The target is an antibiotic biosynthesis monooxygenase from Alphaproteobacteria.

Target sequence: MFTRTALFEGKILEGQEDAFFSAVEERLLPIWQRLPRAQNVRLYRPVRRDADAPEIFLVLEIDYPSIEAIEEAMASPERELAKSAHEAIMSMYEGRHYHLVSRRLADARPSD

Starting nanobody, numbered sequentially along the chain: EVQLVESGGGLVQAGGSLRLSCVASGIITNLNFVAWYRQPPGNERDWVATILGDFTMYADSVKGRFTVSRDNAKNTLYLQMNSLEPEDTATYYCWDLDRNIWGQGTLVTVSS

Backbone model:
């Protein structure tokens, strides 16, 4: 099990936070949910960070069964569409985004 | 089973107009998340336009010349193409993102 994580670093422009998250949820999430081979999609709005941590304002996680599945998703028309939809909202924030691909080491439950 | 059928393609002079239709059949009751793509001869399939619920997006190369629209009563997606250029020559495909189905395409040829 692998997760491709998108980290959005920077800041949402003043007064555009609600509009930005609405646009992400209404315009991007439906496309991300349809990426080929994707097994789960998680979207996070960070609410706290350490003082010297990067200013991350949005986190997207998508689970895949393999690296090959990620490559298939990245070559897909769905991914091309997601890229175009993202460009339409780039005016609402300043910054950059980048990706990590991680292999899941554990998915453990807390003890009762 | 669900099908998408494109029509309205043909030969047109540069500067002319065409209206493409994409009719959904079978158990489709709505066209919420739909797109137009095109494949120029000998090239990869390129994005043209998308409807995401009430939101529309266009590729830069067609913005201002093409208009995408939808008639839910007829389960039909339209692409109005104006000011056509030889570079618009391609097979045009519609795509239903919800169901991940593509039409068979309709050929548009723009002569100089």
């Amino acid at each position: 099990m692998f997760t491709r994580t998108a980290l959005f670093e920077g800041k949402i422009l003043e007064g555009q936070e609600d509009a930005f998250f609405s646009a992400v949820e209404e315009r991007l999430l439906p496309i991300w949910q349809r990426l080929p081979r994707a097994q789960n999609v998680r979207l996070y709005r960070p609410v706290r960070r350490d003082a010297d941590a990067p200013e991350i304002f949005l986190v997207l996680e998508i689970d895949y069964p393999s690296i090959e599945a990620i490559e298939e998703a990245m070559a897909s028309p769905e991914r091309e569409l997601a890229k175009s939809a993202h460009e339409a909202i780039m005016s609402m924030y300043e910054g950059r985004h980048y990706h990590l691909v991680s292999r899941r080491l554990a998915d453990a439950r807390p003890s009762d | 089973e669900v099908q998408l059928v494109e029509s309205g393609g043909g030969l047109v002079q540069a500067g002319g107009s065409l209206r493409l239709s994409c009719v959904a059949s079978g158990i489709i009751t709505n066209l919420n998340f739909v797109a137009w793509y095109r494949q120029p001869p000998g090239n990869e399939r390129d994005w043209v336009a998308t409807i995401l619920g009430d939101f529309t997006m266009y590729a830069d190369s067609v913005k201002g010349r093409f208009t995408v629209s939808r008639d839910n009563a007829k389960n039909t997606l339209y692409l109005q193409m104006n000011s056509l250029e030889p570079e618009d020559t391609a097979t045009y495909y519609c795509w239903d993102l919800d169901r991940n189905i593509w039409g068979q395409g309709t050929l548009v040829t723009v002569s100089s």

All structures and binding effects described here were inferred by computation, not observed.

The first mutant carried Asp98Ser in the nanobody's CDR3, where the aspartate formed a salt bridge with target Arg34. It was disfavored by the calculation and could not be placed reliably on the target. In this setting, a small neutral serine probably could not make up for the lost charge pair. The starting design remained the reference.

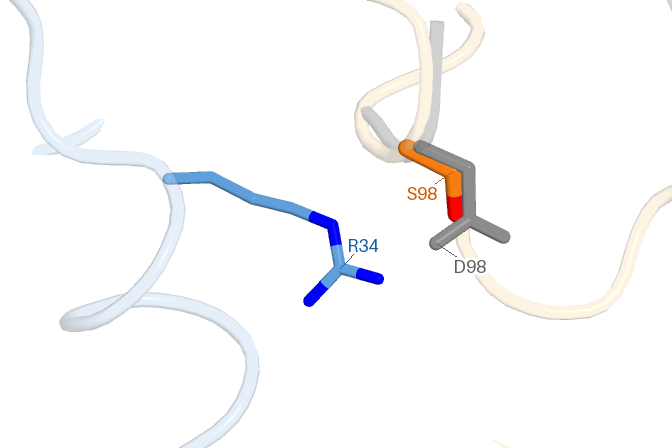
Asp98Ser on the reference pose near target Arg34, with the old side chain gray, the new one orange and target residues blue. Dashes in these pictures mark polar contacts in a single prediction; the text counts only contacts that most of the models share.

Thr50Ile altered a CDR2 residue that rested against target Leu81. The calculation disfavored it, and its binding mode was uncertain. Isoleucine might seem a natural partner for leucine, but it replaces threonine's hydroxyl with a larger, nonpolar group, for which there may have been no room.

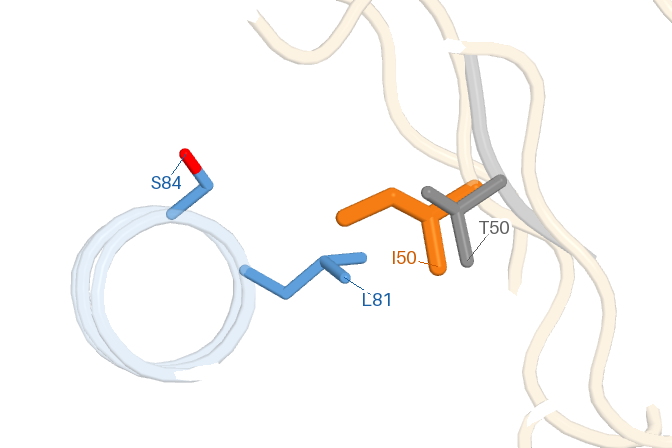
Thr50Ile with target Leu81 and Ser84.

Phe55Trp/Met57Leu changed CDR2 at two places, where Phe55 lay against target Arg27 and Met57 against target Ser84 and Ala85. This mutant was strongly favored and became the reference. Trp55 spread across target Ala23, Arg27, Leu28, Ala88 and Ile89, while Leu57 kept the methionine's partners. In the framework, Tyr37 moved its hydrogen bond from the target's Pro77 backbone to Glu78, and Trp47 gained target Pro77 and Glu80, although CDR3's Trp95 lost target Pro77 and Glu78. The larger indole plausibly buried more of a mostly nonpolar helical surface, but neither change was tested alone.

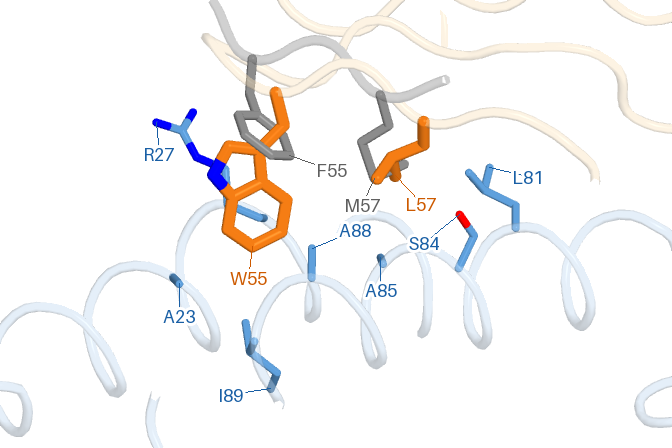
Phe55Trp/Met57Leu with target Ala23, Arg27, Leu81, Ser84, Ala85, Ala88 and Ile89.

Thr50Ile was then tried on the new reference, where the threonine still met target Leu81. The calculation disfavored it heavily. Ile50 kept that contact, but the binder's Tyr37 returned from target Glu78 to the Pro77 backbone, and its Trp47 lost target Pro77 and Glu80 while gaining a hydrogen bond to Ser84. The extra bulk may have unseated the neighboring framework.

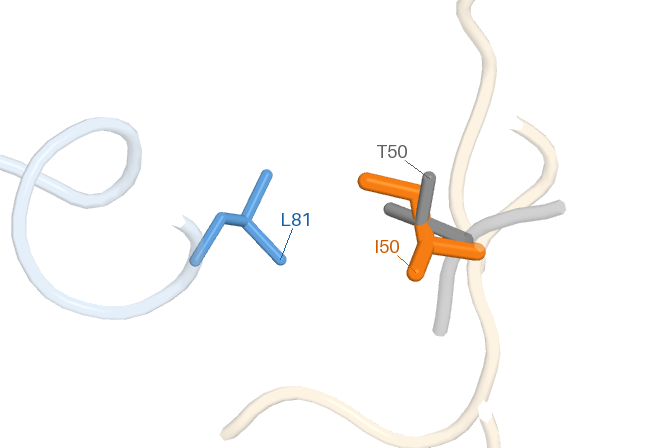
Thr50Ile beside target Leu81.

Ala35Ile/Thr50Ile combined the same change beside target Leu81 with one at a CDR1 alanine that had no lasting target contact. The pair was strongly disfavored, and no dependable complex emerged. Ile50 had already been costly alone, so the effect of Ile35 could not be judged.

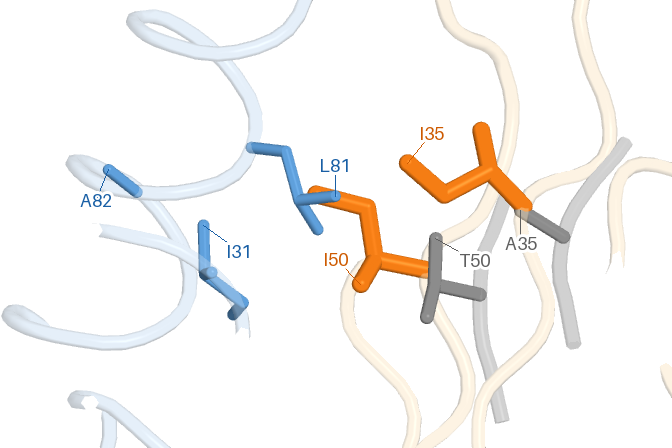
Ala35Ile/Thr50Ile on the reference pose, with target Ile31, Leu81 and Ala82.

Asn30Arg replaced another CDR1 residue that made no regular contact with the target. It was disfavored by a wide margin. The arginine found no steady partner either, so the contacts did not explain the result.

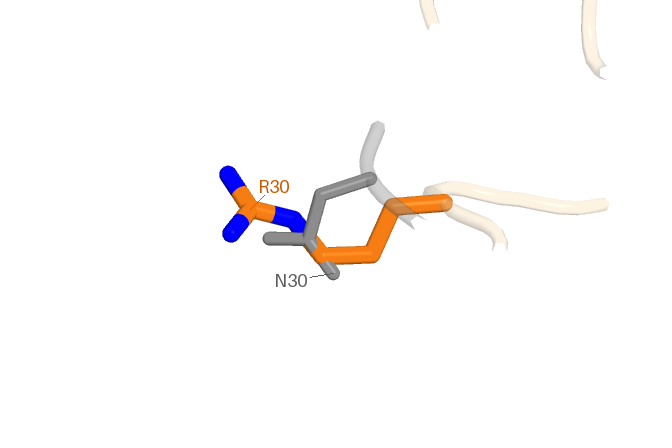
Asn30Arg, with no target residue near enough to be drawn.

In Thr29Ser/Leu57Met, the CDR1 threonine had no persistent target partner, while the CDR2 leucine sat against target Ser84 and Ala85. The calculation strongly disfavored this mutant. The binder shifted, Ser29 remained out of contact, and Met57 retained only target Ala85. The framework contacts that Tyr37 and Trp47 had gained with Phe55Trp/Met57Leu disappeared. This suggested that Leu57 had contributed to that improvement, although Ser29 could also have been responsible for the loss.

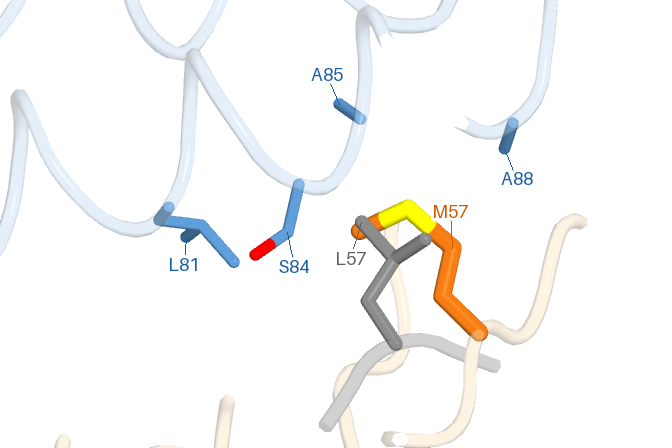
Leu57Met with target Leu81, Ser84, Ala85 and Ala88.

Next came Leu52Ile/Asp98Ser. In CDR2, Leu52 touched target Arg27 and Ile31, and in this reference Asp98 hydrogen-bonded to target Arg34 through its own backbone. The mutant was favored by the calculation and took over as the reference. Ile52 kept the leucine's contacts and added a backbone hydrogen bond to target Arg27, while Ser98 preserved the bond to Arg34. The binder's Trp55 also picked up target Ala85, and its Leu57 let go of Ser84. Serine may have been acceptable now because position 98 no longer relied on a salt bridge, but the credit could not be divided between the changes.

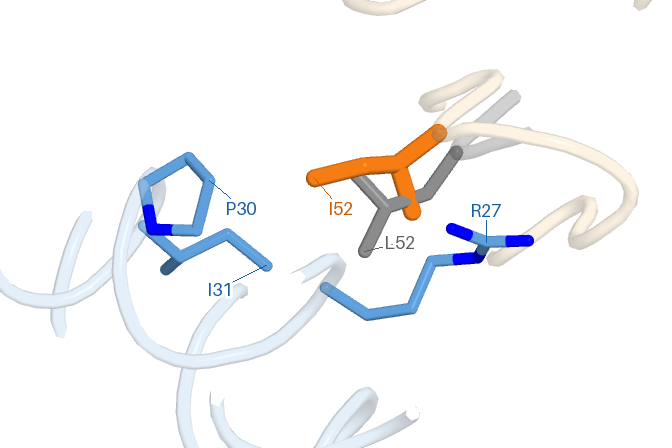
Leu52Ile with target Arg27, Pro30 and Ile31.

Leu97Met/Ser98Asp changed adjacent CDR3 residues, both of which used their backbones to hydrogen-bond with target Arg34. It was heavily disfavored. Met97 kept its bond and reached target Leu81, but Asp98 had no stable contact, and the binder's Ile52 lost its hydrogen bond to target Arg27. Restoring the negative charge did not restore the original salt bridge, and an unpaired carboxylate near the interface may have been a burden.

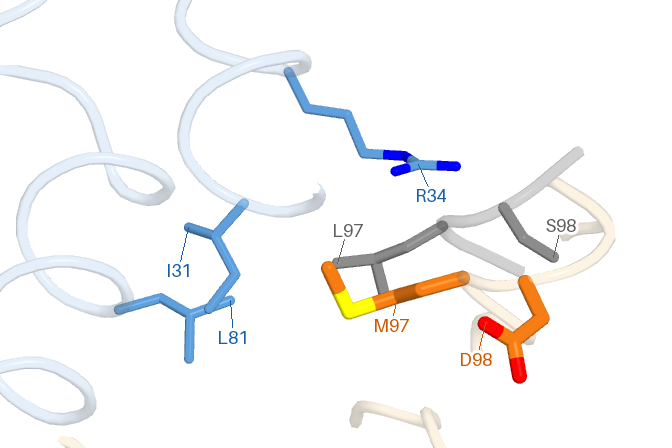
Leu97Met/Ser98Asp with target Ile31, Arg34 and Leu81.

Leu97Ile/Asn100Arg also involved CDR3 residues that met target Arg34, Leu97 through its backbone bond and Asn100 through packing. The calculation came out strongly against it. Ile97 touched Arg34 but lost the hydrogen bond, while Arg100 bonded to that target residue's backbone. The binder shifted, and its Tyr37 parted from target Glu78. Branching close to the backbone at 97 may have distorted the loop, or the new positive charge may have sat poorly beside the target's arginine.

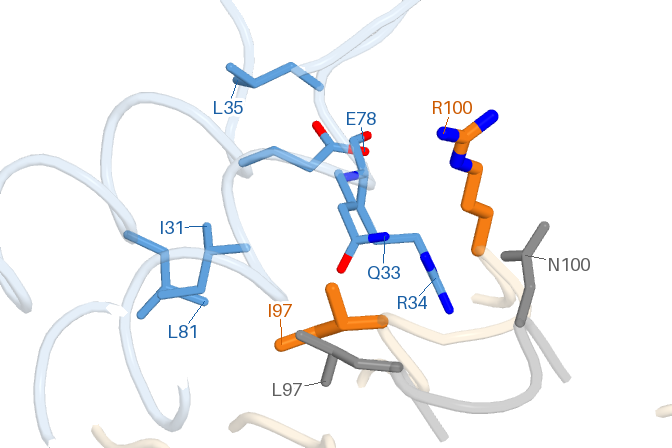
Leu97Ile/Asn100Arg with target Ile31, Gln33, Arg34, Leu35, Glu78 and Leu81.

Leu57Val shortened the CDR2 side chain lying against target Ala85. This single change was sharply disfavored, leaving the binder without a well-defined position. Valine is also hydrophobic, so the likely problem was shape: it is shorter than leucine and branches nearer the backbone, and may not have reached the target helix.

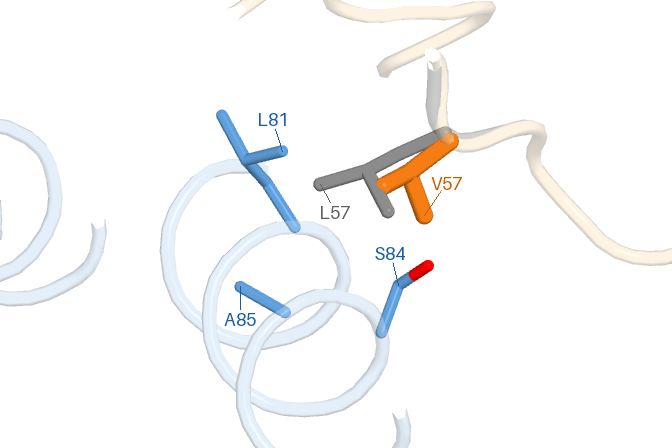
Leu57Val on the reference pose, with target Leu81, Ser84 and Ala85.

Ala59Asn/Leu97Phe changed a CDR2 alanine that only grazed target Glu80, along with the leucine whose backbone bonded to target Arg34. The calculation disfavored the pair by a large margin. Asn59 remained peripheral, while Phe97 kept the bond and pressed against target Pro30, Ile31 and Arg34. However, the binder's Tyr37 lost target Glu78 and its Trp47 lost target Pro77. The rigid ring may have won local contacts at the framework's expense, though a role for Asn59 was not excluded.

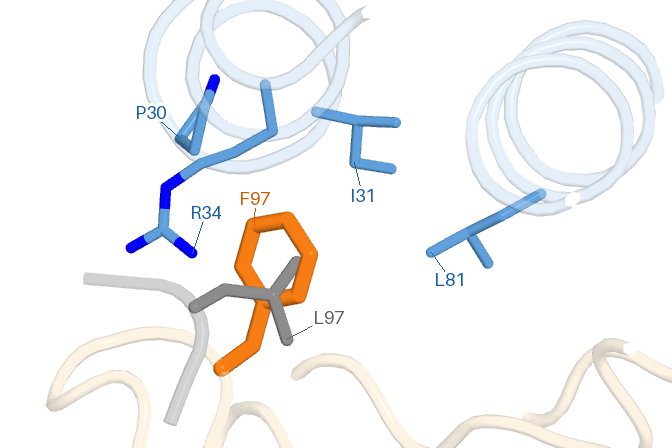
Leu97Phe with target Pro30, Ile31, Arg34 and Leu81.

Leu97Pro changed only that CDR3 leucine, with its backbone bond to target Arg34. It was strongly disfavored, and the complex could not be modelled with confidence. Proline restricts the backbone and lacks an amide hydrogen, so it probably disturbed the loop shape that presented this bond.

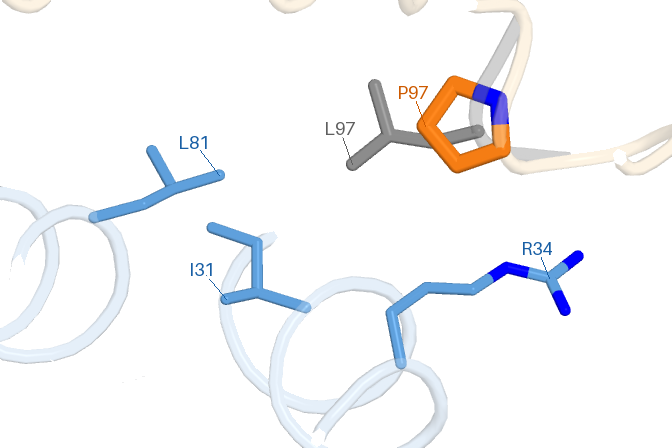
Leu97Pro on the reference pose, with target Ile31, Arg34 and Leu81.

Ile52Arg/Trp55Phe returned to CDR2. Ile52 touched target Arg27 and Ile31 and hydrogen-bonded to the former, while Trp55 covered target Ala23, Arg27, Leu28, Ala85, Ala88 and Ile89. The calculation heavily disfavored this mutant and found no convincing placement for it. Arg52 would have brought a positive charge up to the target's Arg27, and the smaller ring would have covered less nonpolar surface. Either could have been damaging.

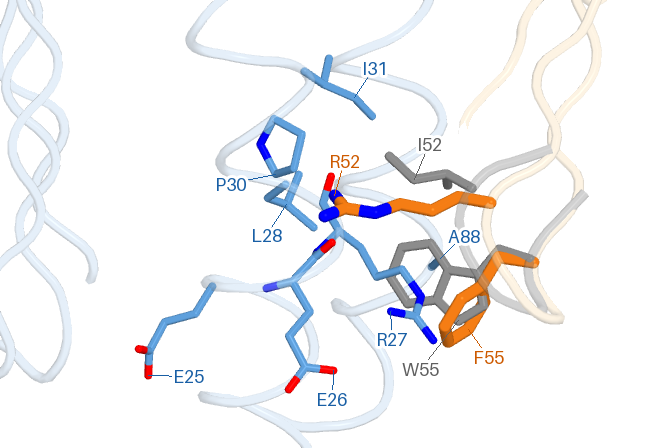
Ile52Arg/Trp55Phe on the reference pose, with target residues including Arg27, Leu28, Pro30, Ile31 and Ala88.

Leu97Met was then made alone, replacing the leucine that held target Arg34 through its backbone while leaving the binder's Ser98 in place. Favored by the calculation, it became the new reference. Met97 kept the hydrogen bond and nestled against target Arg34 and Leu81. In CDR1, Phe33 gained target Ile31 and Arg34, and in CDR2, Ile52 gained target Pro30. A flexible, unbranched side chain seemed able to reach across this space without displacing its neighbors. The result also pointed to Asp98 as the liability in Leu97Met/Ser98Asp.

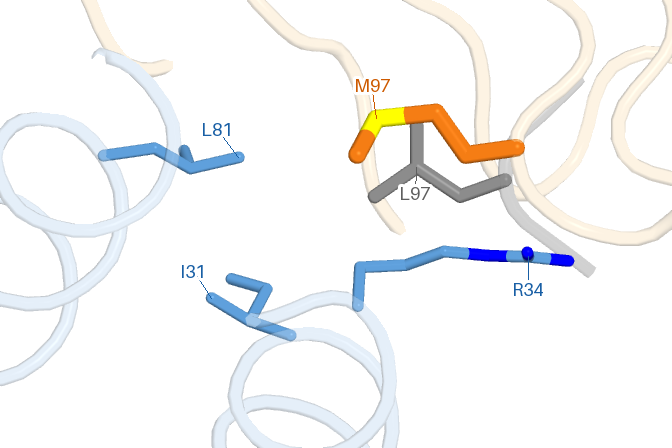
Leu97Met with target Ile31, Arg34 and Leu81.

Ile52Val/Trp55Ser reduced both the isoleucine that met target Arg27, Pro30 and Ile31 and the tryptophan that spanned the patch from target Ala23 to Ile89. It was greatly disfavored. The binder adopted a different pose, with Val52 against target Ala23 and Ile89, and Ser55 just brushing target Ala19 and Met92. Removing so much hydrophobic bulk probably deprived CDR2 of its anchor, though the two changes were not separated.

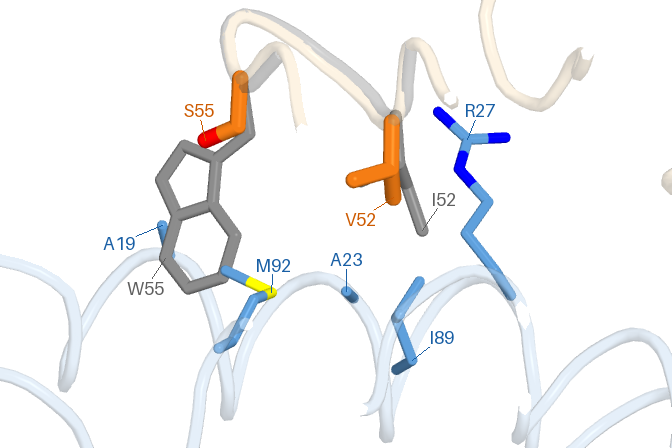
Ile52Val/Trp55Ser, with the reference binder laid onto the mutant's pose, and target Ala19, Ala23, Arg27, Ile89 and Met92.

In Gly53Ala/Met97Gln, the CDR2 glycine had only a marginal contact with target Arg27, whereas the methionine lay against target Arg34 and Leu81 and bonded to the arginine through its backbone. The calculation strongly disfavored the combination, and no trustworthy pose was obtained. Glutamine is about as long as methionine, but its polar amide may have suited Leu81 poorly. Alanine could also have strained a turn that needed glycine.

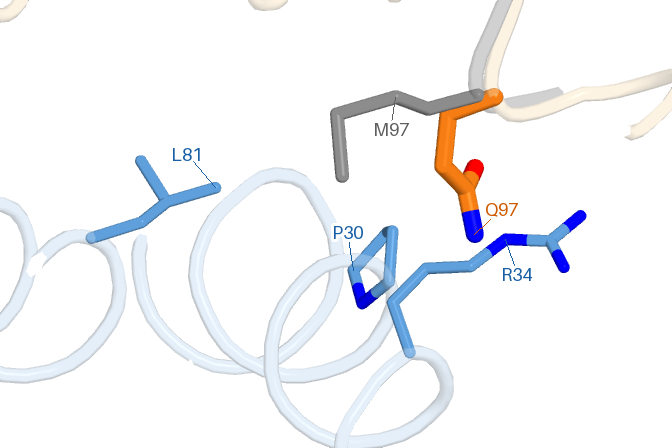
Gly53Ala/Met97Gln on the reference pose, with target Pro30, Arg34 and Leu81.

The best design overall carried Leu52Ile/Phe55Trp/Met57Leu/Leu97Met/Asp98Ser. It was strongly favored over the starting nanobody, and its interface was predicted with confidence.

Final sequence: EVQLVESGGGLVQAGGSLRLSCVASGIITNLNFVAWYRQPPGNERDWVATIIGDWTLYADSVKGRFTVSRDNAKNTLYLQMNSLEPEDTATYYCWDMSRNIWGQGTLVTVSS

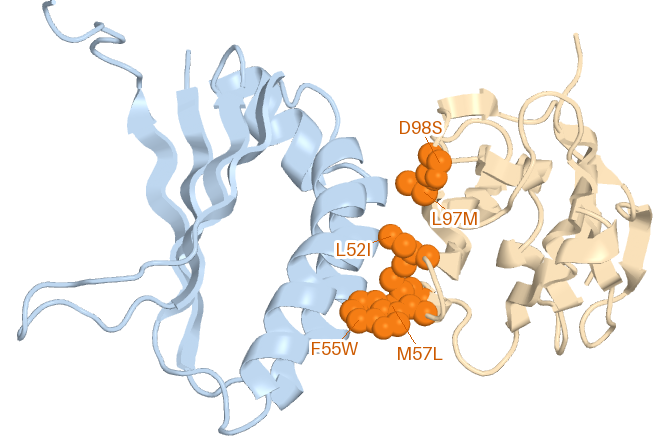
The final complex, with the target pale blue, the binder pale orange and side chains that differ from the start as orange spheres.

Taken together, the predictions favored a binder that covered the target's helical face with closely fitted hydrophobic side chains. In CDR2, that meant a large aromatic at 55 over target Ala23, Arg27, Leu28, Ala85, Ala88 and Ile89, isoleucine at 52 against target Arg27, Pro30 and Ile31, leucine at 57 beside target Leu81 and Ala85, and a small threonine at 50 against Leu81. The binder's Asp54 supplied a salt bridge to target Arg27.

In CDR3, the predictions favored flexible, nonpolar methionine at 97 and small, neutral serine at 98, both bonding to target Arg34 through their backbones, with the binder's Phe33, Trp95 and Asn100 gathered around the same arginine. The framework mattered too: Tyr37 hydrogen-bonded to target Glu78, Trp47 lay across target Pro77, Glu80, Leu81 and Ser84, and several disfavored mutants lost part of this arrangement despite making new contacts elsewhere.

The clearest changes to avoid were isoleucine at binder position 50, valine at 57, proline at 97, arginine at 30, and aspartate at 98 once the other favored changes were present. With less certainty, since they were tested only in pairs, the predictions also argued against a smaller residue at 55, arginine near the target's Arg27 or Arg34, and an aromatic, beta-branched or polar side chain at 97.